# Reviewing an antibody Fv against a Bacillales transcriptional repressor

The binder covered a largely helical surface of a Bacillales transcriptional repressor, where lysines and arginines lay among hydrophobic side chains. All structures and binding outcomes here were computed, not measured.

Target: MDDHIVSVTQQVKHLGKRLTIQRRAVLLLMLTTRKFYTAKDIYHALKNEMPNITLSTVYTSLRFFVKMGIFKEHVHHDSPNQFECVVTMDEIQLPEVI

Starting design: VH: QVQLVQSGAEVQKPGASVKVSCKASGYTFLGEEINWVRQATGQGLEWMGWMFPFNGNTGYAQKFQGRVTLTRNTSISTAYMELTSLRSEDTAVYYCATGIESPDDDDDRLTYWGQGTLVTVSS VL: DIQLTQSPSSLSASVGDSVTITCRASQGSYGALAWYQQRPGKVPEVLIYADDKLQSGVPSRFSGSGSGTDFTLTISSLQPEDVATYYCQKDDIVTWTFGQGTRLEIK

Predicted structure:
């Protein structure tokens, strides 16, 4: 294997953290859509499938992945900041849900 | 028990640099960002930046961009704040602080603070 | 970076009074708001997090409310030990901001 694979599960376990259902949902949205999103965009995109998700939970998930280097924040002067996933589906290893 | 223990008070001249240490214990050092906050005498709290020990990633307040460098030594669970080109208005108490995330707690807040390090900049 | 403006900058009240401190953000952010108490000579301590959640060990006379850009800390039935400076704090993912503080005195 010449490529580096990002194992979110192993990184999370190494940090003494867990990949919550909410964090996984945010990550999968960003991996599959490949769009620049605001936190509110992510919230609205997930709300129907996860009716209990809050904007606060989306926010803490974004912070988590930005710290991990998996997301990048783009700061805008006169508009809400946008986020992108800087890894591709082929560059990442996620556990099965459940 | 979570503890953040900082290095001792510093006296520096204008134009010099200072490096404050923050030794962490009682939690998984790699897993929680360390924030640096300063407070001039009789003034409010001023956030300087965060550093994530796992990978060394940082975020800085615009006011300090280019003058502050946040680092760590993971083998001794210690974070560092270096501030360069010191001026008299940099005289302040400098704190390191962290929040500890748990499964039932998904918000960021600074629950644990170091004791503070007084940095005095005078000619 | 967002800015947080607290009102009032200082206030004086009597034991048993109820007081309200406001925190206004210069723009909307997605991060939750926290409130801190700093007693004279002490390090700051969390009172309220996630806009309105009471930190463990904090008396229930402290409460938080608000959303968007306008937030409020309420202290009911003031006690002598509530002499402190109070700060709001909010973040926008990669940056954090404190309000300028509200100094509370008890008369």
């Amino acid at each position: 294997m010449d490529d580096h694979i990002v194992s979110v599960t192993q990184q999370v376990k190494h940090l003494g953290k867990r990949l919550t259902i909410q964090r996984r949902a945010v990550l999968l949205l960003m991996l599959t859509t490949r769009k620049f999103y605001t936190a509110k965009d992510i919230y609205h995109a997930l709300k129907n499938e996860m009716p209990n998700i809050t904007l606060s939970t989306v926010y803490t998930s974004l912070r988590f992945f930005v710290k991990m280097g998996i997301f990048k924040e783009h700061v805008h002067h006169d508009s809400p900041n946008q986020f992108e996933c800087v890894v591709t589906m082929d560059e990442i290893q996620l556990p099965e849900v459940i | 028990q979570v503890q953040l223990v900082q290095s001792g008070a510093e006296v520096q001249k204008p134009g010099a640099s200072v490096k404050v240490s923050c030794k962490a214990s009682g939690y998984t050092f790699l897993g929680e960002e360390i924030n640096w906050v300063r407070q001039a005498t009789g003034q409010g709290l001023e956030w300087m930046g965060w550093m994530f020990p796992f990978n060394g990633n940082t975020g800085y307040a615009q006011k300090f961009q280019g003058r502050v460098t946040l680092t760590r030594n993971t083998s001794i669970s210690t974070a560092y704040m270096e501030l360069t080109s010191l001026r008299s208005e940099d005289t302040a108490v400098y704190y390191c602080a962290t929040g500890i995330e748990s499964p039932d707690d998904d918000d960021d807040r600074l629950t644990y603070w170091g004791q503070g390090t007084l940095v005095t900049v005078s000619s | 970076d967002i800015q947080l403006t607290q009102s009032p900058s200082s206030l004086s009240a009597s034991v048993g009074d109820s007081v309200t401190i406001t925190c206004r953000a210069s723009q909307g952010s997605y991060g939750a708001l926290a409130w801190y108490q700093q007693r004279p000579g002490k390090v700051p301590e969390v009172l309220i997090y996630a806009d309105d959640k009471l930190q463990s060990g904090v008396p229930s006379r402290f409460s938080g409310s608000g959303s968007g850009t306008d937030f409020t800390l309420t202290i009911s039935s003031l006690q002598p030990e509530d002499v402190a400076t109070y700060y709001c704090q909010k973040d926008d993912i990669v940056t954090w901001t404190f309000g300028q503080g509200t100094r509370l005195e008890i008369k």

Numbering is sequential along each chain. Binder residues are labelled heavy or light; unlabelled residues are the target's.

## Heavy L30D and E33Y, light D92I

In CDR-H1, heavy Leu30 rested on His14 and heavy Glu33 formed salt bridges with Arg63 and Lys67. Light Asp92, in CDR-L3, grazed Glu73. The mutant was a predicted loss for binding. No reliable pose emerged, so lost charge pairing is only a possible cause.

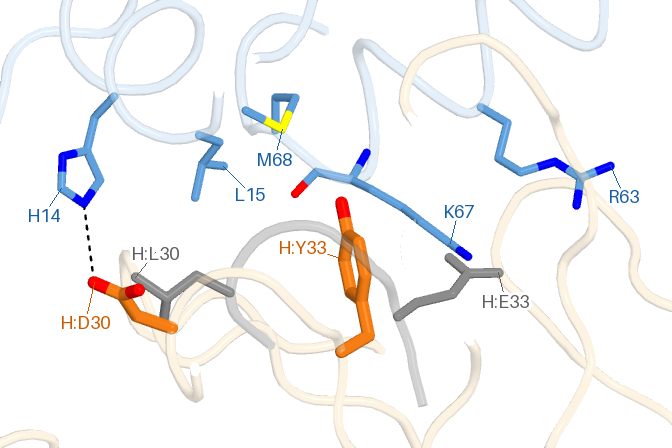
Heavy E33Y and L30D near His14, Arg63 and Lys67, with old side chains gray, new ones orange and target residues blue. Throughout, dashed lines are the polar contacts of just the one model drawn; the discussion ignores those that don't recur across predictions.

## Heavy D106T and D108S

In CDR-H3, heavy Asp106 brushed Thr60 and heavy Asp108 paired with Arg63. Introducing these changes increased predicted affinity, making this the current lead. Both new residues made only marginal contact, but light Ile93 gained Val66. Thinning the loop's crowded acids may have outweighed the lost salt bridge.

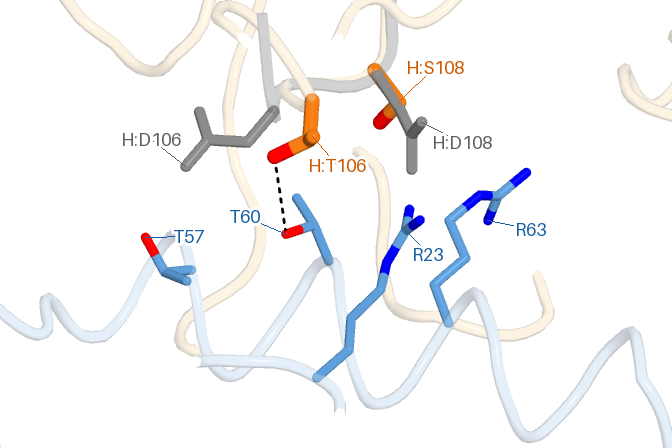
Heavy D106T and D108S beside Arg23, Thr60 and Arg63.

## Light A32L, D92Q and V94T

Light Ala32, in CDR-L1, had no steady contact, light Asp92 now hydrogen-bonded to Tyr59, and light Val94 touched Glu73. The changes seemed favorable to modelled binding and were carried forward. Light Gln92 lost that bond, but light Leu32 reached Ser56 and Tyr59, while light Thr94 met Val66 and hydrogen-bonded to Glu73. Added packing and a polar partner for that acid plausibly helped.

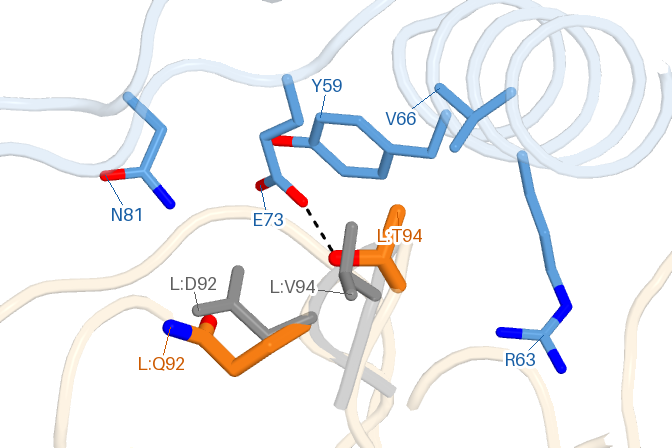
Light V94T and D92Q near Tyr59, Val66 and Glu73.

## Heavy E101D, light Y30D and L32A

Heavy Glu101, in CDR-H3, paired with Arg23. Light Tyr30 covered Tyr59, Pro80 and Asn81, and light Leu32 met Ser56 and Tyr59. The combination was a computed loss. Heavy Asp101 missed Arg23 and light Ala32 lost contact, though light Asp30 touched Leu55 and Tyr59. The shorter side chains probably lacked reach.

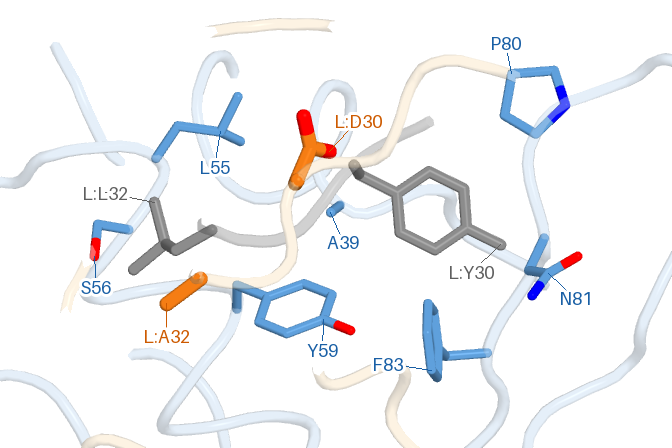
Light Y30D and L32A near Leu55, Ser56 and Tyr59.

## Heavy G31S and S108N

Heavy Gly31 had no stable partner, and heavy Ser108 skimmed Arg63. These changes decreased predicted affinity. Heavy Ser31 gained a hydrogen bond to the Leu15 backbone and heavy Asn108 stayed peripheral, so the contacts leave the decline unexplained.

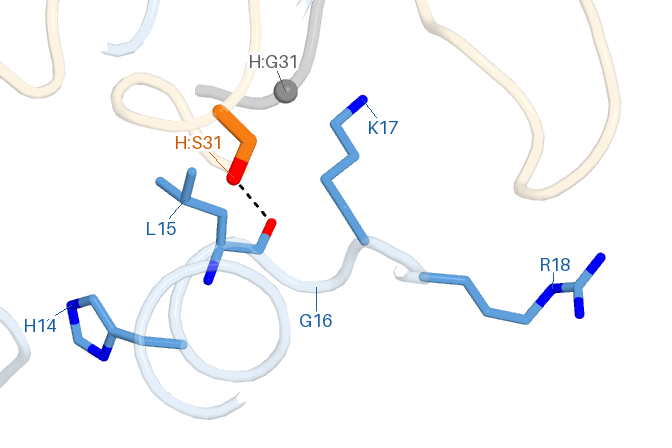
Heavy G31S beside His14, Leu15 and Lys17.

## Heavy F54Y, D107Y and S108P, light Q92E

Heavy Phe54, in CDR-H2, lay against Met68, and heavy Asp107 hydrogen-bonded to Ser56. Heavy Ser108 and light Gln92 grazed Arg63 and Glu73 respectively. The set appeared favorable to predicted binding and became the current lead. Heavy Tyr54 hydrogen-bonded to Gln11, heavy Tyr107 covered Thr60, and heavy Pro108 settled against Arg63; light Glu92 remained marginal. Heavy Thr106 also gained a bond to Thr60, suggesting a snugger CDR-H3.

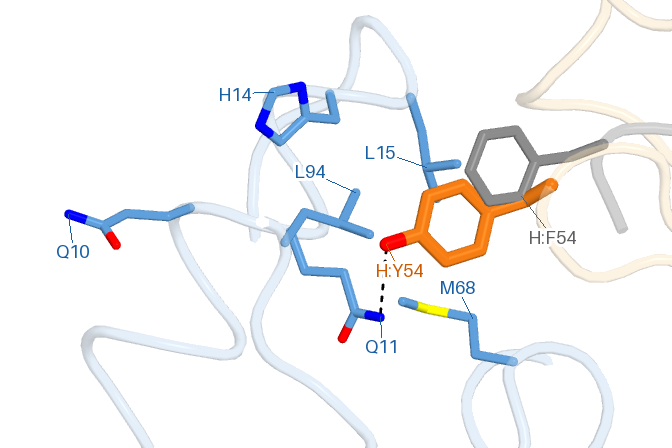
Heavy F54Y among Gln11, Leu15 and Met68.

## Heavy F52L, T106I and Y107D, light G31S

Heavy Phe52, in CDR-H2, spanned Leu15, Lys67 and Met68. Heavy Thr106 and Tyr107 engaged Thr60, and light Gly31 brushed Tyr59. The mutant was a modelled loss. Light Ser31 met Tyr59, but heavy Leu52 kept only Lys67, heavy Ile106 lost the hydrogen bond and heavy Asp107 disengaged. Loosening around Thr60 may have contributed.

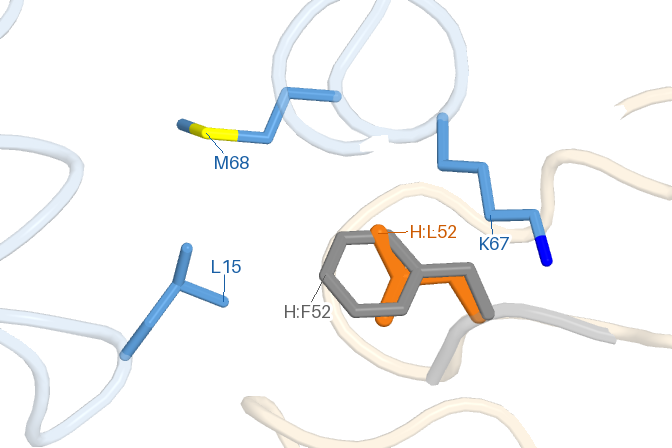
Heavy F52L facing Leu15, Lys67 and Met68.

## Heavy E101Q, light D91Y and I93D

Heavy Glu101 paired with Lys17 and Arg23. In CDR-L3, light Asp91 paired with Arg63, while light Ile93 nestled among Tyr59, Arg63, Val66, Glu73 and Phe83. Introducing the changes sharply decreased predicted affinity. Heavy Gln101 and light Tyr91 traded salt bridges for hydrogen bonds, and light Asp93 sat near Glu73. Repulsion there likely compounded the loss of hydrophobic packing.

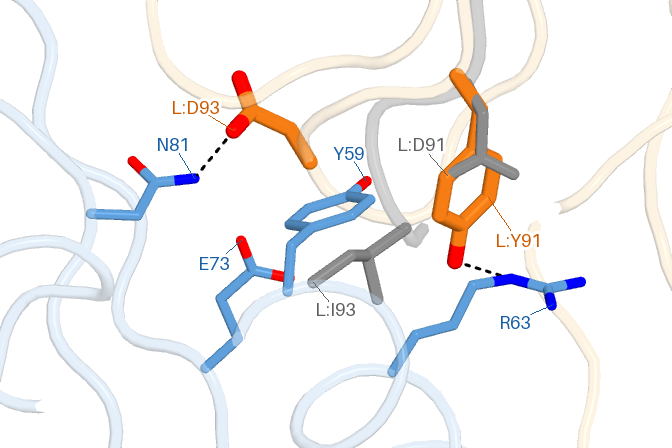
Light I93D and D91Y near Tyr59, Arg63 and Glu73, with the old binder laid onto the new pose.

## Heavy L30P and E33P, light Y30S

Heavy Leu30 skimmed His14 and Leu15, heavy Glu33 bridged Arg63 and Lys67, and light Tyr30 covered Ala39, Leu55, Tyr59 and Pro80. The changes seemed unfavorable to computed binding. Heavy Pro30 stayed marginal, heavy Pro33 touched Lys67 without pairing, and light Ser30 kept only Tyr59. Lost charge and lost ring surface could each explain this.

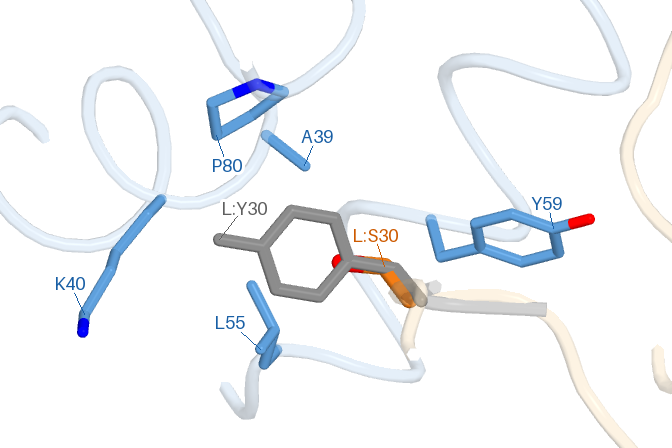
Light Y30S near Ala39, Leu55, Tyr59 and Pro80.

## Heavy E32Q, P103Q and P108Y

Heavy Glu32 paired with Lys17, heavy Pro103 grazed Thr20, and heavy Pro108 leaned on Arg63. This was a predicted loss. Heavy Gln103 reached Arg18 and heavy Tyr108 retained Arg63, but neutral heavy Gln32 gave up the salt bridge, a plausible cost on this basic surface.

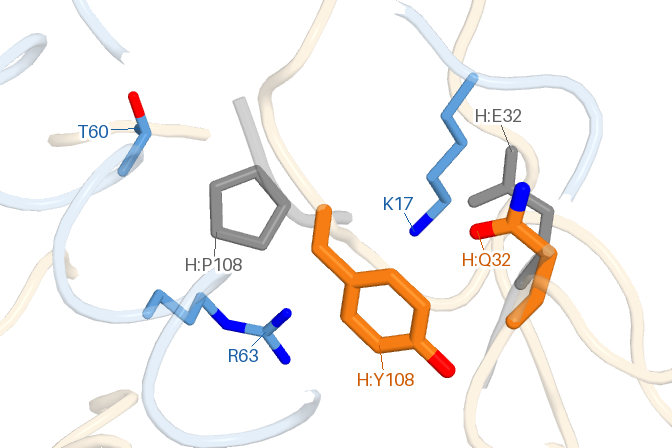
Heavy P108Y and E32Q with Lys17, Thr60 and Arg63.

## Heavy E32L and N57S, light Y30D and G31S

Heavy Glu32 held Lys17, and heavy Asn57 hydrogen-bonded to the Lys67 backbone. Light Tyr30 filled its patch beside Tyr59, which light Gly31 brushed. These changes greatly reduced expected affinity. Both heavy-chain bonds vanished, and light Asp30 touched only Ala39 and Lys40. Although light Ser31 met Tyr59, two CDR-L3 hydrogen bonds to it disappeared. Weakening both chains together probably accounted for the large drop.

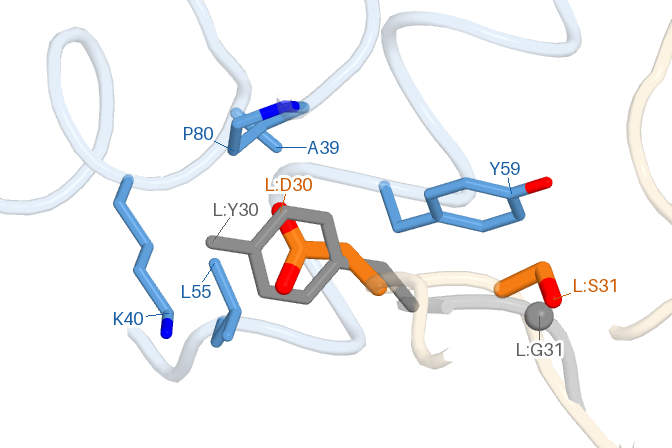
Light Y30D and G31S near Ala39, Lys40 and Tyr59.

## Heavy L30H and T106I, light Y30F and L32Y

Heavy Leu30 lay loosely by His14, heavy Thr106 hydrogen-bonded to Thr60, and light Tyr30 and Leu32 shared Tyr59. The set appeared unfavorable to modelled binding. Heavy His30 bonded to the His14 backbone and light Phe30 kept Tyr59, but heavy Ile106 lost Thr60. Light Tyr32 shifted to Ser56 and Thr60, perhaps displacing heavy Tyr107 and Pro108, which lost their packing.

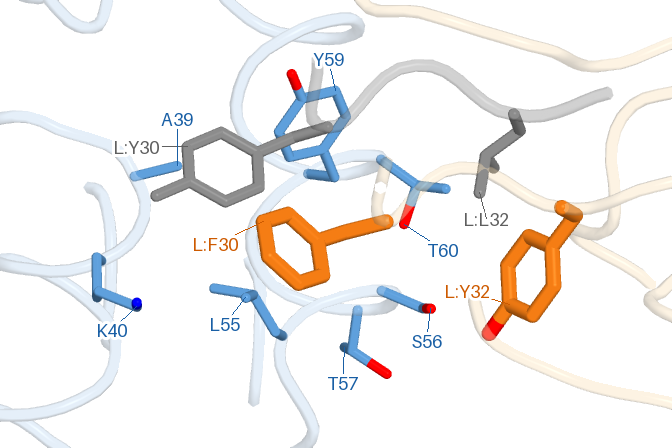
Light Y30F and L32Y around Ser56, Tyr59 and Thr60.

## Heavy N55I and E101R, light Y30R and E92F

Heavy Asn55 hydrogen-bonded to the Lys67 and Met68 backbones, and heavy Glu101 paired with Lys17 and Arg23. Light Tyr30 covered its patch, while light Glu92 was peripheral. The mutant was a large predicted loss. Heavy Ile55 could not make those bonds, and heavy Arg101 approached Arg63, probably repelling it. Light Arg30 left the patch to pair with Glu73; light Phe92 added little.

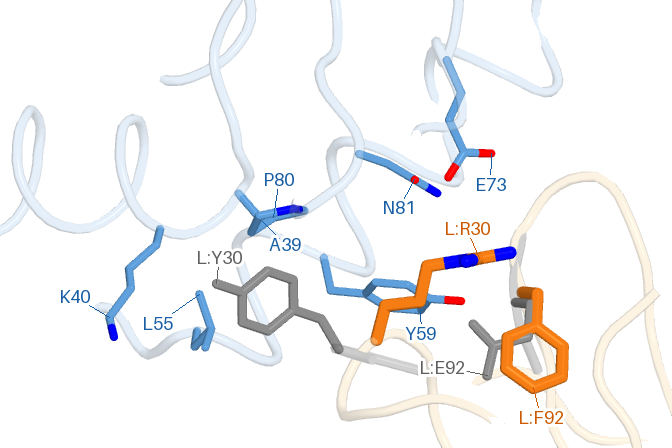
Light Y30R and E92F near Tyr59, Glu73 and Asn81.

## Heavy E101V and Y107H, light Y30F and G31S

Heavy Glu101 held Lys17 and Arg23, heavy Tyr107 covered Thr60, and light Tyr30 and Gly31 bordered Tyr59. Introducing these changes lowered computed affinity. Heavy Val101 disengaged, and light Phe30 touched only Lys40 and Leu55. Heavy His107 bonded to Ser56 and light Ser31 met Tyr59, but these gains apparently could not offset the lost salt bridges and packing.

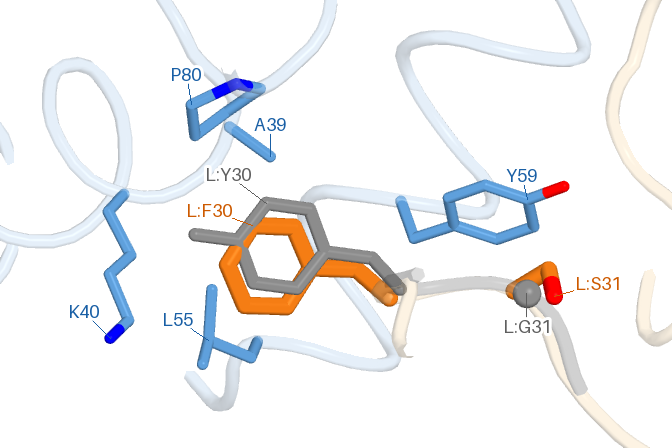
Light Y30F and G31S beside Lys40, Leu55 and Tyr59.

## Heavy T28S and L30F, light G31L and L32F

Heavy Thr28 and Leu30 skimmed Leu15, light Gly31 grazed Tyr59, and light Leu32 pressed against it. The changes seemed unfavorable to predicted binding. Heavy Ser28 stayed marginal, heavy Phe30 met His14, and light Leu31 reached Tyr59. Light Phe32 moved to Ser56 and Thr60 while heavy Thr106 lost its hold, again suggesting aromatic crowding of CDR-H3.

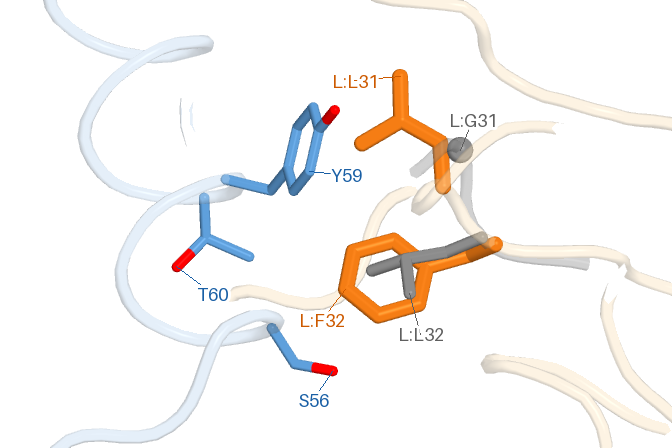
Light L32F and G31L with Ser56, Tyr59 and Thr60.

## Heavy Y54W and N57R, light G31I and D91E

Heavy Tyr54 hydrogen-bonded to Gln11, and heavy Asn57 to the Lys67 backbone. Light Gly31 brushed Tyr59, and light Asp91 paired with Arg63. This was a modelled loss. Heavy Trp54 packed without the hydrogen bond, heavy Arg57 switched to the Val66 backbone, and light Ile31 found no partner. Light Glu91 added a salt bridge to Lys67, but heavy Thr106 lost its contacts; the larger residues may have disturbed the fit.

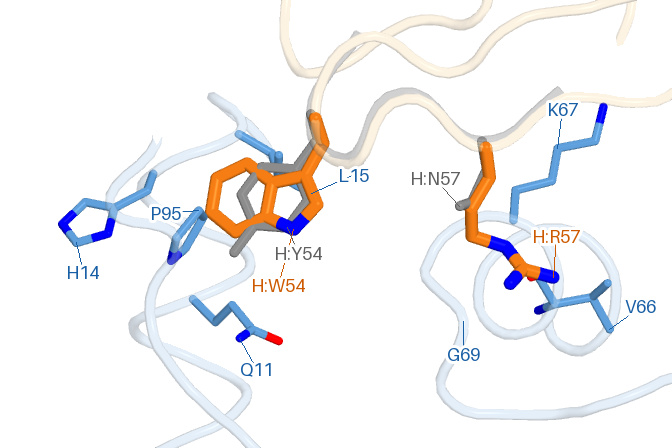
Heavy Y54W and N57R near Gln11, Val66 and Lys67.

## Heavy F52I and P108N, light G31N and L32T

Heavy Phe52 spanned Leu15, Lys67 and Met68, heavy Pro108 met Arg63, and light Gly31 and Leu32 flanked Tyr59. These changes markedly decreased predicted affinity. Heavy Ile52 retained only Lys67, and light Thr32 left Tyr59. Heavy Asn108 and light Asn31 made contact, but hydrogen bonds to Tyr59, Thr60 and Lys67 disappeared, suggesting widespread loosening.

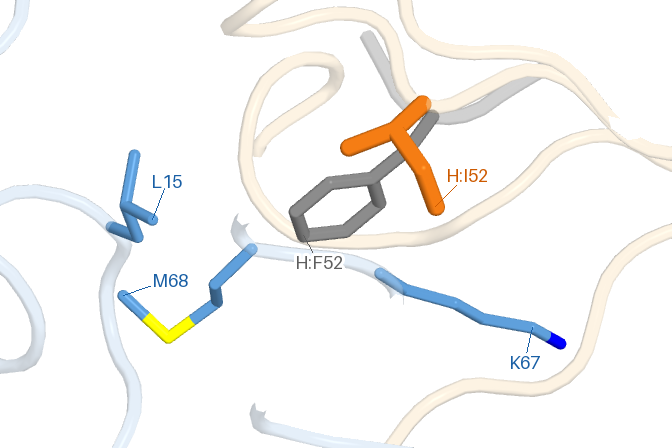
Heavy F52I beside Leu15, Lys67 and Met68.

## Heavy T28N, L30I, F52L and Y54V

Heavy Thr28 and Leu30 grazed Leu15, against which heavy Phe52 and Tyr54 packed. The set appeared favorable to computed binding and became the current lead. Heavy Asn28 and Ile30 touched little, but heavy Leu52 and Val54 both met Met68. Heavy Glu32 switched from Lys17 to Arg18, and framework heavy Arg72 paired with Asp3. Smaller side chains may have let the heavy chain reseat; F52L had earlier appeared in a losing mutant, so context probably mattered.

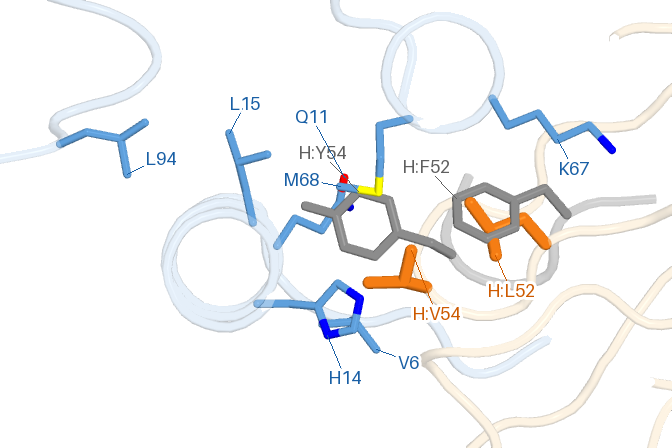
Heavy Y54V and F52L among Gln11, His14, Lys67 and Met68.

## What the target wants

That last mutant was the best overall, with a confidently modelled interface and predicted binding far better than the start.

Final design: VH: QVQLVQSGAEVQKPGASVKVSCKASGYNFIGEEINWVRQATGQGLEWMGWMLPVNGNTGYAQKFQGRVTLTRNTSISTAYMELTSLRSEDTAVYYCATGIESPDDTYPRLTYWGQGTLVTVSS VL: DIQLTQSPSSLSASVGDSVTITCRASQGSYGLLAWYQQRPGKVPEVLIYADDKLQSGVPSRFSGSGSGTDFTLTISSLQPEDVATYYCQKDEITTWTFGQGTRLEIK

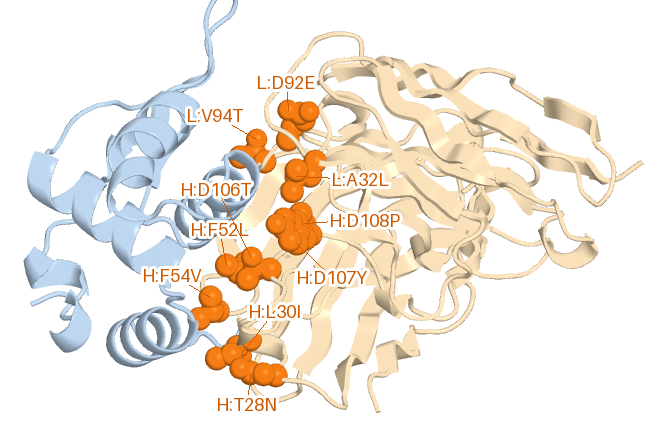
The final complex, with the target pale blue, the binder pale orange and changed side chains as orange spheres.

Changes always came in groups, so individual preferences remain inferences. The predictions favored acids at heavy 32, 33 and 101 and light 91, facing Arg18, Arg23, Arg63 and Lys67. Around Tyr59, they favored tyrosine at light 30, leucine at light 32 and isoleucine at light 93, with glycine kept at light 31.

Along Arg23, Thr60 and Arg63, heavy Thr106, Tyr107 and Pro108 fared better than the original aspartates. Near Lys67 and Met68, the models favored compact hydrophobic residues at heavy 52 and 54 together, with heavy Asn55 and Asn57 bonding to the target backbone.

The predictions argued against removing those key acids, placing an acid at light 93 or arginine at heavy 101, replacing light Tyr30, and crowding light 32 with an aromatic ring.